Nanobody variants against a HicB-like antitoxin domain protein

The target, a HicB-like antitoxin domain-containing protein from Candidatus Rokubacteria bacterium: MPDDVEYKGWVIAAYSYPSDFGRWRPRAVVRIVAEGRLCIQAVPAPLDVTRATQEDAHAYAIEMAMKWIDEKG

The starting binder, a nanobody of 121 residues: QVQLVESGGGLVQAGGSLRLSCAASGFTSDILMMGWYRQAPGKQRELVAAIDNSGLTSYADFVKGRFTISRGNAKNTVYLQMNSLSVEDTAVYYCATYVLDPEYFGLDVYWGQGTQVTVSS

Predicted starting complex, target first:
């Protein structure tokens, strides 16, 4: 199932990963292709942020990536 | 241990077509994204196309619908179908893979050795 989200020309993909006790750490990868260049960046959550499910971690990761993109621009 | 094997380059007349292949092996983590770059003599290496795990593609503007990136049946193989080639497409084409580093918050990029594409007028 594709989880990719388009936001202000960027593509956001969630790559949350497991943590202790069945919890999940949010992480996204953001990318944009502009003027013949690929800009790509991993955006992990702060180390103190976990979520109970992969779905919740993915949702957090996407929202976090949108904020990261907003601060870039 | 990590290997990227490109093939399919060669000499072709303008207007012609080529299909490049790249097979990646030796990766212990899933490859996040694969792509093709090119570099002509004296120029900077530039993106041609990329495809991620979900199959979502990205293309440089100069491609203008002439090239198509696709994945093979194995997840670690990608192809670049190049149609309507012109002399300006002459370059060495490199396969690239993007892998998330499990130990820190960055991406690792691995490059193939390149395959020459020459378009004659």
């Amino acid at each position: 199932m594709p989880d990719d989200v388009e936001y202000k020309g960027w593509v956001i993909a969630a790559y949350s990963y497991p943590s202790d006790f069945g919890r999940w750490r949010p992480r996204a990868v953001v990318r944009i292709v502009a003027e013949g260049r690929l800009c790509i960046q991993a955006v992990p959550a702060p180390l103190d942020v976990t979520r109970a499910t992969q779905e919740d971690a993915h949702a957090y990761a996407i929202e976090m990536a949108m904020k990261w993109i907003d601060e870039k621009g | 241990q990590v290997q990227l094997v490109e093939s399919g380059g060669g000499l072709v007349q303008a207007g012609g077509s080529l299909r490049l292949s790249c097979a990646a092996s030796g990766f212990t983590s899933d490859i996040l994204m694969m792509g093709w770059y090119r570099q002509a003599p004296g120029k900077q290496r530039e993106l041609v196309a990329a495809i991620d795990n979900s199959g979502l593609t990205s293309y440089a503007d100069f491609v203008k619908g002439r090239f198509t990136i696709s994945r093979g049946n194995a997840k670690n193989t990608v192809y670049l179908q190049m149609n309507s080639l012109s002399v300006e497409d002459t370059a060495v084409y490199y396969c690239a893979t993007y892998v998330l580093d499990p130990e820190y918050f960055g991406l690792d990029v691995y490059w193939g050795q390149g395959t020459q594409v020459t378009v004659s007028s």

The site lay mostly on the target's strands, where hydrophobic V29, V33, L38 and I40 were joined by charged D4 and R31, with Y15 contributed by a loop. All structures and binding outcomes here were predicted by computer, and none was measured. Numbering runs sequentially along each chain, not by an antibody scheme. Each design was made from, and compared with, the best one so far, called the template.

1. The first design was M33W/Y59L. In the binder's CDR1, M33 had rested against target R31, while Y59 in CDR2 only grazed target V33. The pair seemed to diminish predicted affinity. The variant could not be placed reliably on the target, so crowding by the bulky tryptophan was no more than a possibility.

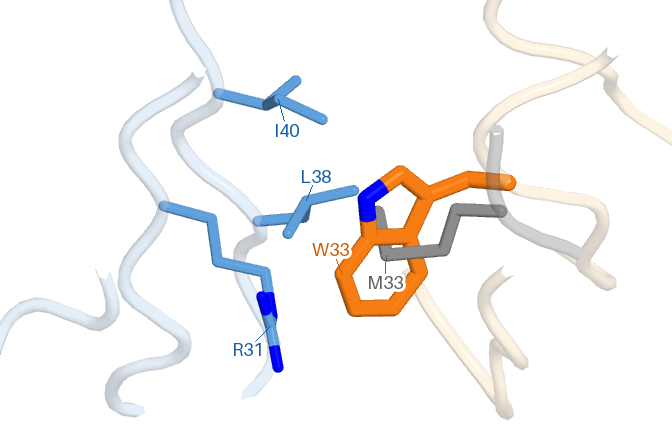
M33W is shown beside target R31, L38 and I40, with the old side chain gray, the new one orange and the target's residues blue. In every panel, a dashed line is a polar contact in that particular model; only those that persist from model to model count as bonds in the text.

2. T57H/F105Y changed a CDR2 threonine with no lasting contact and a CDR3 phenylalanine that lay on target P44 and L47. Its computed affinity, set against the template, came out about even, and the template stayed. H57 stood clear, while Y105 kept both contacts and added target Y17. Either aromatic ring apparently suited this patch.

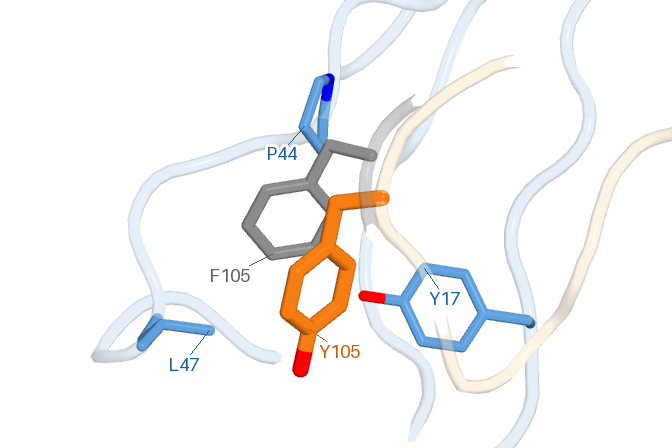
F105Y is shown with target Y17, P44 and L47.

3. Next came L56F/Y59W/Y98P. L56 in CDR2 had touched target D4 and V11, Y59 had brushed target V33, and Y98 in CDR3 had covered target L38 and I40. Modelled with the target, the variant was seemingly a weaker binder. No dependable pose emerged. Proline removes the ring and constrains the backbone, which made it a suspect, though the other replacements could have contributed.

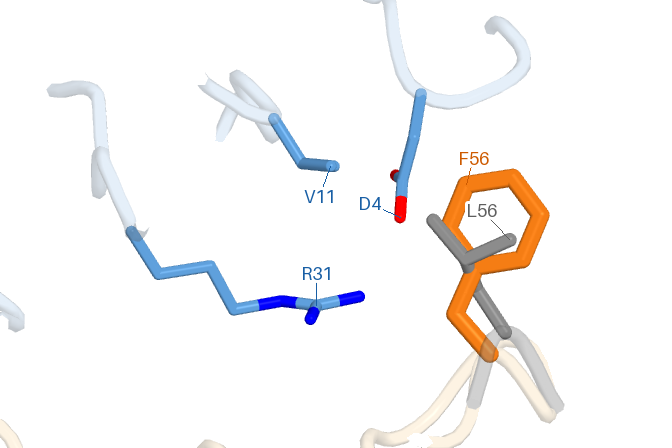
L56F is shown with target D4, V11 and R31.

4. S54G/Y98Q replaced a CDR2 serine hydrogen-bonded to target D4, together with the tyrosine over target L38 and I40. It appeared highly detrimental to predicted binding. The binder's placement was uncertain, but losing both a hydrogen-bonding hydroxyl and an aromatic cover for hydrophobic residues was a plausible cause.

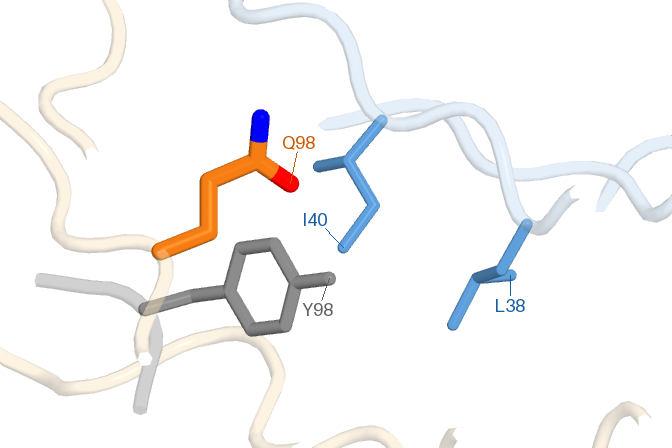
Y98Q is shown with target L38 and I40.

5. In D52R/L107M, the CDR2 aspartate had formed a salt bridge with target R31 while sitting near the like-charged target D4, and the CDR3 leucine had lain against target I40 and Q41. The variant's predicted affinity decreased sharply. There was no trustworthy pose to inspect, but a positive charge facing target R31 probably turned attraction into repulsion.

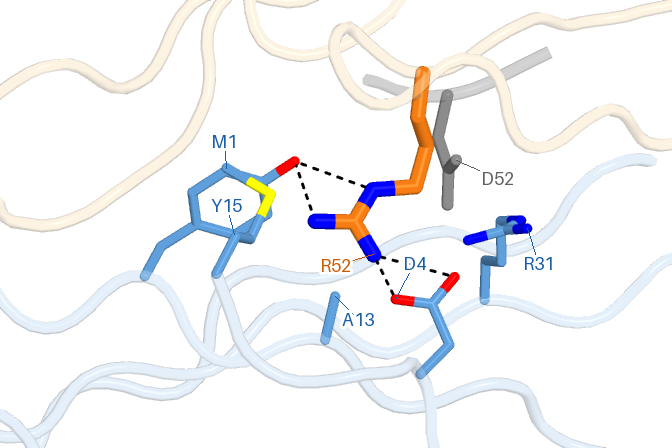
D52R is shown with target residues including D4, Y15 and R31.

6. Y59I/L107M paired the same replacement over target I40 and Q41 with a change to the tyrosine that skimmed target V33. It seemed to leave computed affinity about intact and was not carried forward. M107 kept the leucine's contacts, I59 made no steady contact, and binder L56 slipped off target D4. This tolerance of methionine pointed to D52R as the trouble in the previous design.

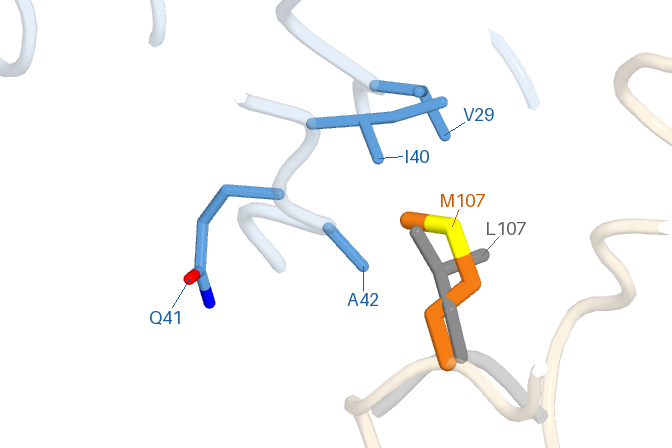
L107M is shown with target V29, I40, Q41 and A42.

7. M33L/L107V altered the methionine on target R31 and the leucine on target I40 and Q41. Its predicted affinity came out far ahead of the template's, and it became the new template. L33 reached target L38 as well as R31, and V107 added target A42. Elsewhere, binder N53 gained a hydrogen bond to target Y15, and binder F105 left target L47. Compact, branched side chains may have fitted the strands more snugly, although neither replacement was tested alone.

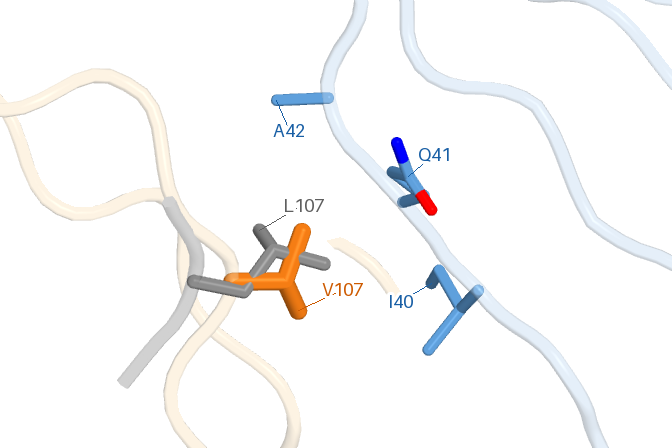
L107V is shown with target I40, Q41 and A42.

8. L33A/L56R replaced two leucines, the first on target R31 and L38 and the second on target V11. In the modelled complex the variant was seemingly a stronger binder, and it took over as template. R56 still touched target V11 and formed a salt bridge with target E6, despite lying near the positive target R31, while A33 scarcely reached target L38 and I40. The binder shifted, moving its L32 from target Y15 and V29 to I40. The new charge pair plausibly outweighed the packing given up at position 33.

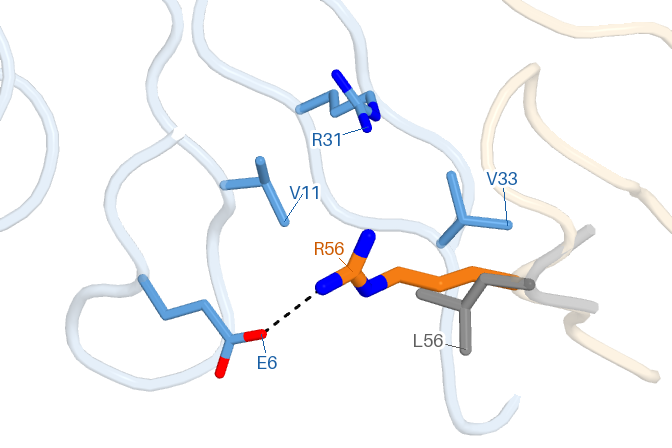
L56R is shown with target E6, V11, R31 and V33, the old binder laid onto the new pose.

9. N53S/S58Y changed two CDR2 residues. In this template, N53 hydrogen-bonded to target R31, and S58 touched target V33 and A34 while bonding to the backbone of target A34, G36 and R37. The pair appeared inconsequential for predicted binding and was not kept. In a shifted pose, S53 bonded to target Y15, Y58 lay on target V33 and L38, and binder L32 regained target Y15 and V29. New packing may have balanced the lost backbone bonds.

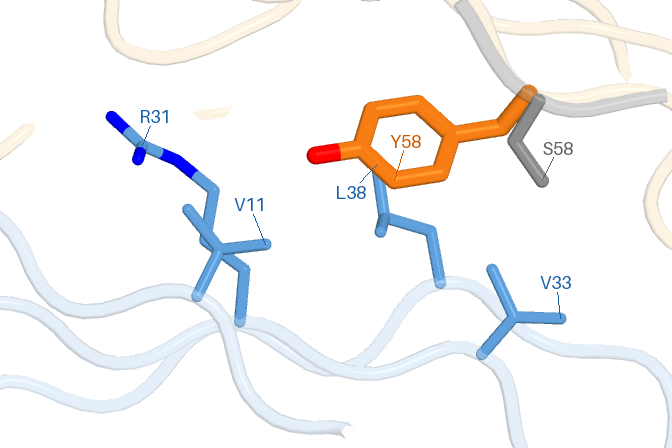
S58Y is shown with target V11, R31, V33 and L38, the old binder laid onto the new pose.

10. R56L/S58D replaced the arginine paired with target E6 and the serine bonded to the target backbone. Computed affinity fell steeply. L56 made only glancing contact with target D4 and R31. D58 touched target V33 and formed a salt bridge with target R31, which lost its hydrogen bond from binder N53. The new bridge apparently could not repay the loss of the old one and of the serine's bonds.

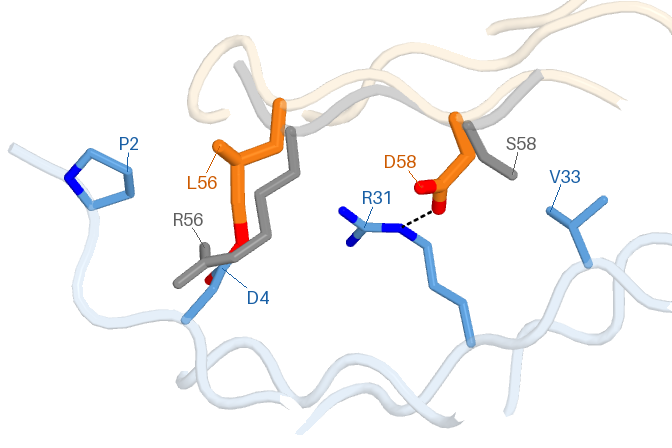
R56L/S58D is shown with target P2, D4, R31 and V33, the old binder laid onto the new pose.

11. D52N/T57S/Y59N also stayed within CDR2. D52 had bridged to target R31 and touched target V33, T57 had grazed target V33 and A34, and Y59 had shared a backbone hydrogen bond with target G36. The replacements seemed to diminish predicted affinity greatly. The binder moved, with N52 bonding to target D4, S57 just reaching target R31 and N59 holding no contact. Losing the negative charge opposite target R31 was the likeliest cause, in keeping with D52R.

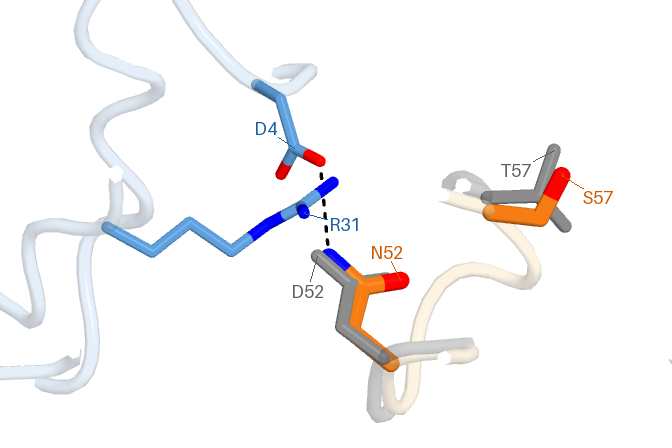
D52N/T57S is shown with target D4 and R31, the old binder laid onto the new pose.

12. S58Y/G106T again replaced the backbone-bonding serine, now alongside a CDR3 glycine that brushed target A42. Set against the template, its modelled affinity came out roughly level, so the template stood. Y58 again settled on target V33 and L38, and T106 still only brushed target A42. Exchanging hydrogen bonds for packing once more looked like an even trade.

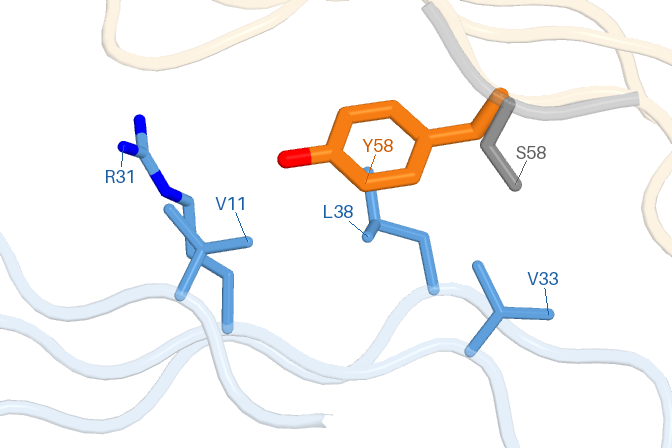
S58Y is shown with target V11, R31, V33 and L38, the old binder overlaid on the new pose.

13. In L32V/A33L/S58Y, the CDR1 leucine had rested on target I40, the alanine had hardly reached target L38 and I40, and the serine had held the target backbone at A34, G36 and R37. Modelled in complex, the variant was seemingly a stronger binder, and it became the template. The pose shifted, putting V32 on target Y15 and V29, L33 on target R31, L38 and I40, and Y58 on target V33. Binder D30 also met target Y15. Since designs with S58Y had twice come out even, the gain probably involved better packing by CDR1.

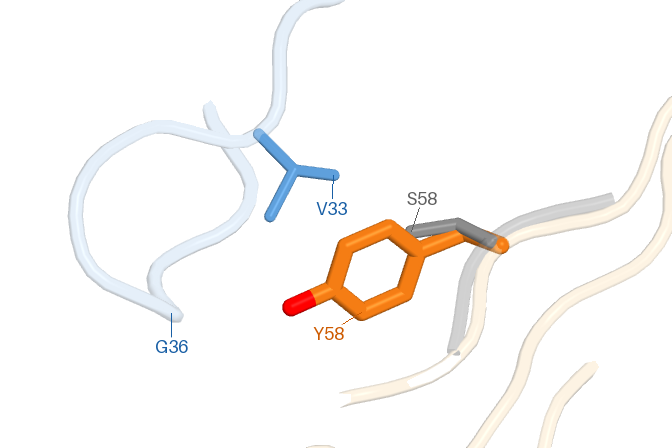
S58Y is shown with target V33 and G36, the old binder laid onto the new pose.

14. R56A/L100Y replaced the arginine, by now bridging to target D4 and E6 and touching target V11, and a CDR3 leucine on target Y15, R27 and V29. It appeared very damaging to predicted binding. A56 lost touch with the target, whereas Y100 kept the leucine's partners and added target A42. The missing salt bridges offered the simplest explanation, though the larger ring may also have disturbed CDR1, where V32 left target V29 and L33 left target R31.

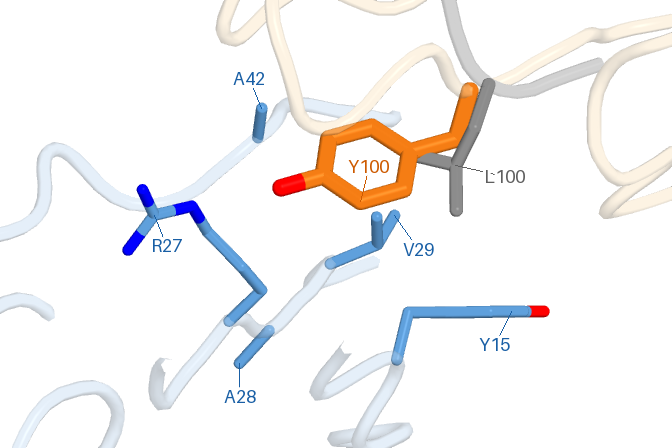
L100Y is shown with target Y15, R27, A28, V29 and A42.

15. R56L/Y98Q changed the arginine at target D4 and E6 and the tyrosine on target L38 and I40. Expected affinity dropped a long way. No reliable pose was found, but each replacement had already featured in a much poorer design, and together they presumably sacrificed both charge pairing and hydrophobic cover.

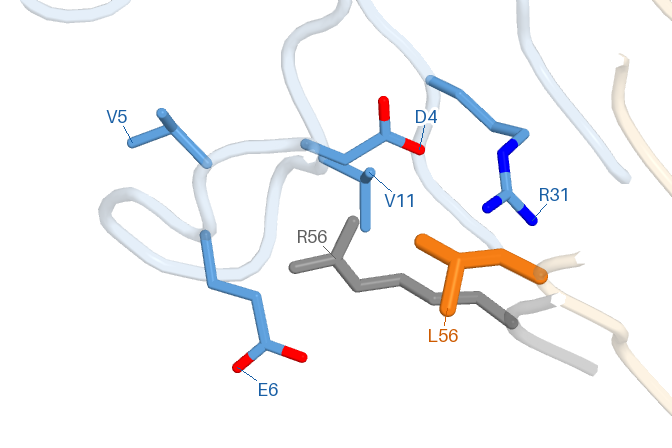
R56L is shown with target D4, V5, E6, V11 and R31.

16. S29G/V32L altered CDR1, where the serine had no persistent contact and the valine sat on target Y15 and V29. The pair seemed to reduce computed affinity substantially. G29 remained out of contact, and L32 added target I40, but binder D30, L33 and L47 came away from target Y15, R31 and V33, respectively. The longer side chain may have displaced its neighbours, or glycine may have loosened the loop; the contacts did not settle which.

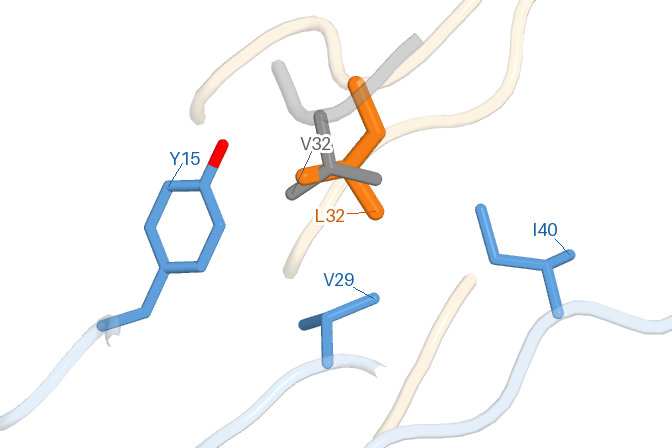
V32L is shown with target Y15, V29 and I40.

17. Y98M/G106W replaced the tyrosine over target L38 and I40 and the glycine at the edge of target A42. Its predicted affinity came out far behind the template's. Both new residues kept those contacts, so the local picture did not explain the drop. Binder V32, L33 and L47 each lost a contact, however, suggesting that one or both replacements had unsettled the wider interface.

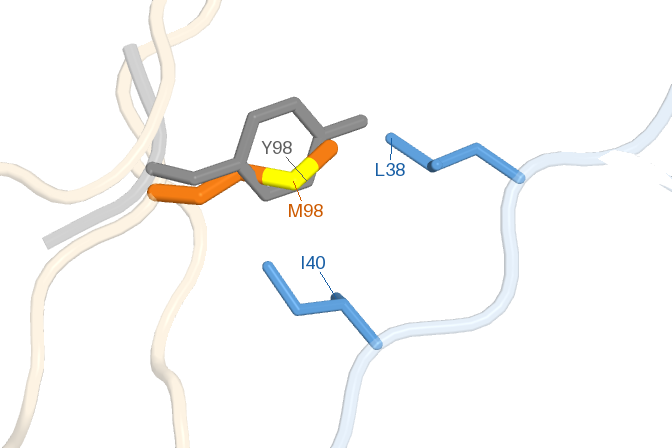
Y98M is shown with target L38 and I40.

18. V32M/D52Q/V107F involved all three CDRs. V32 had touched target Y15 and V29, D52 had paired with target R31, and V107 had lain on target I40 and Q41. As modelled, the variant was seemingly a much weaker binder. It could not be positioned with confidence, but a lost salt bridge and extra bulk at two compact positions were reasonable suspects.

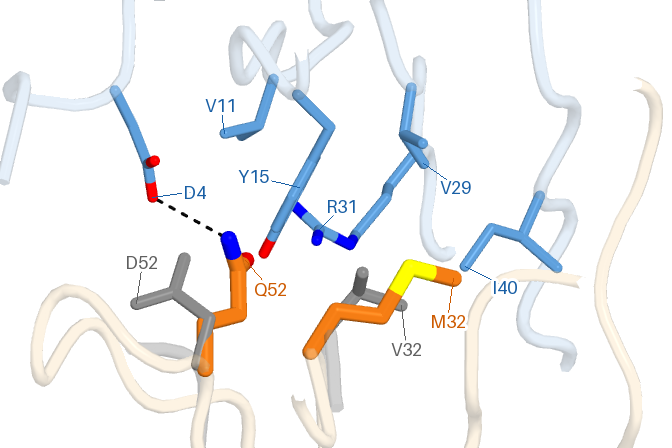
V32M/D52Q is shown with target D4, V11, Y15, V29, R31 and I40.

The best of the series was design 13, which carried L32V/M33L/L56R/S58Y/L107V relative to the start. It was predicted to bind far better than the starting nanobody, and its interface was modelled with confidence.

Its sequence: QVQLVESGGGLVQAGGSLRLSCAASGFTSDIVLMGWYRQAPGKQRELVAAIDNSGRTYYADFVKGRFTISRGNAKNTVYLQMNSLSVEDTAVYYCATYVLDPEYFGVDVYWGQGTQVTVSS

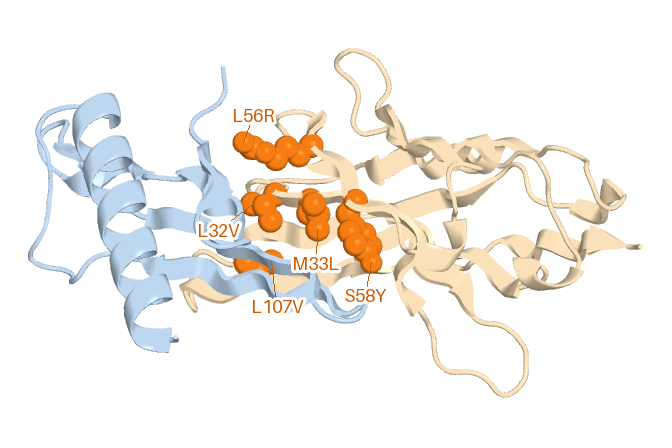
The whole final complex is shown with the target pale blue, the binder pale orange and the side chains that differ from the start as orange spheres.

Against this target, the predictions favored complementary charges in the binder's CDR2: aspartate at 52 facing target R31, and arginine at 56 reaching target D4 and E6. Binder N53 and S54 added hydrogen bonds to target Y15 and D4. Over the hydrophobic surface, they favored compact, branched side chains, with valine at 32 on target Y15 and V29, leucine at 33 across target R31, L38 and I40, and valine at 107 on target I40 and Q41. Binder Y98 covered target L38 and I40, binder L100 lay on target Y15, R27 and V29, and framework L47 met target V33. Binder position 105 accepted phenylalanine or tyrosine, and 58 accepted serine or tyrosine.

Because replacements always came in groups, these preferences remained inferences. Within that limit, the predictions argued against removing the binder's charge at 52 or 56, replacing its Y98, or putting large aromatic side chains at 33 or 107.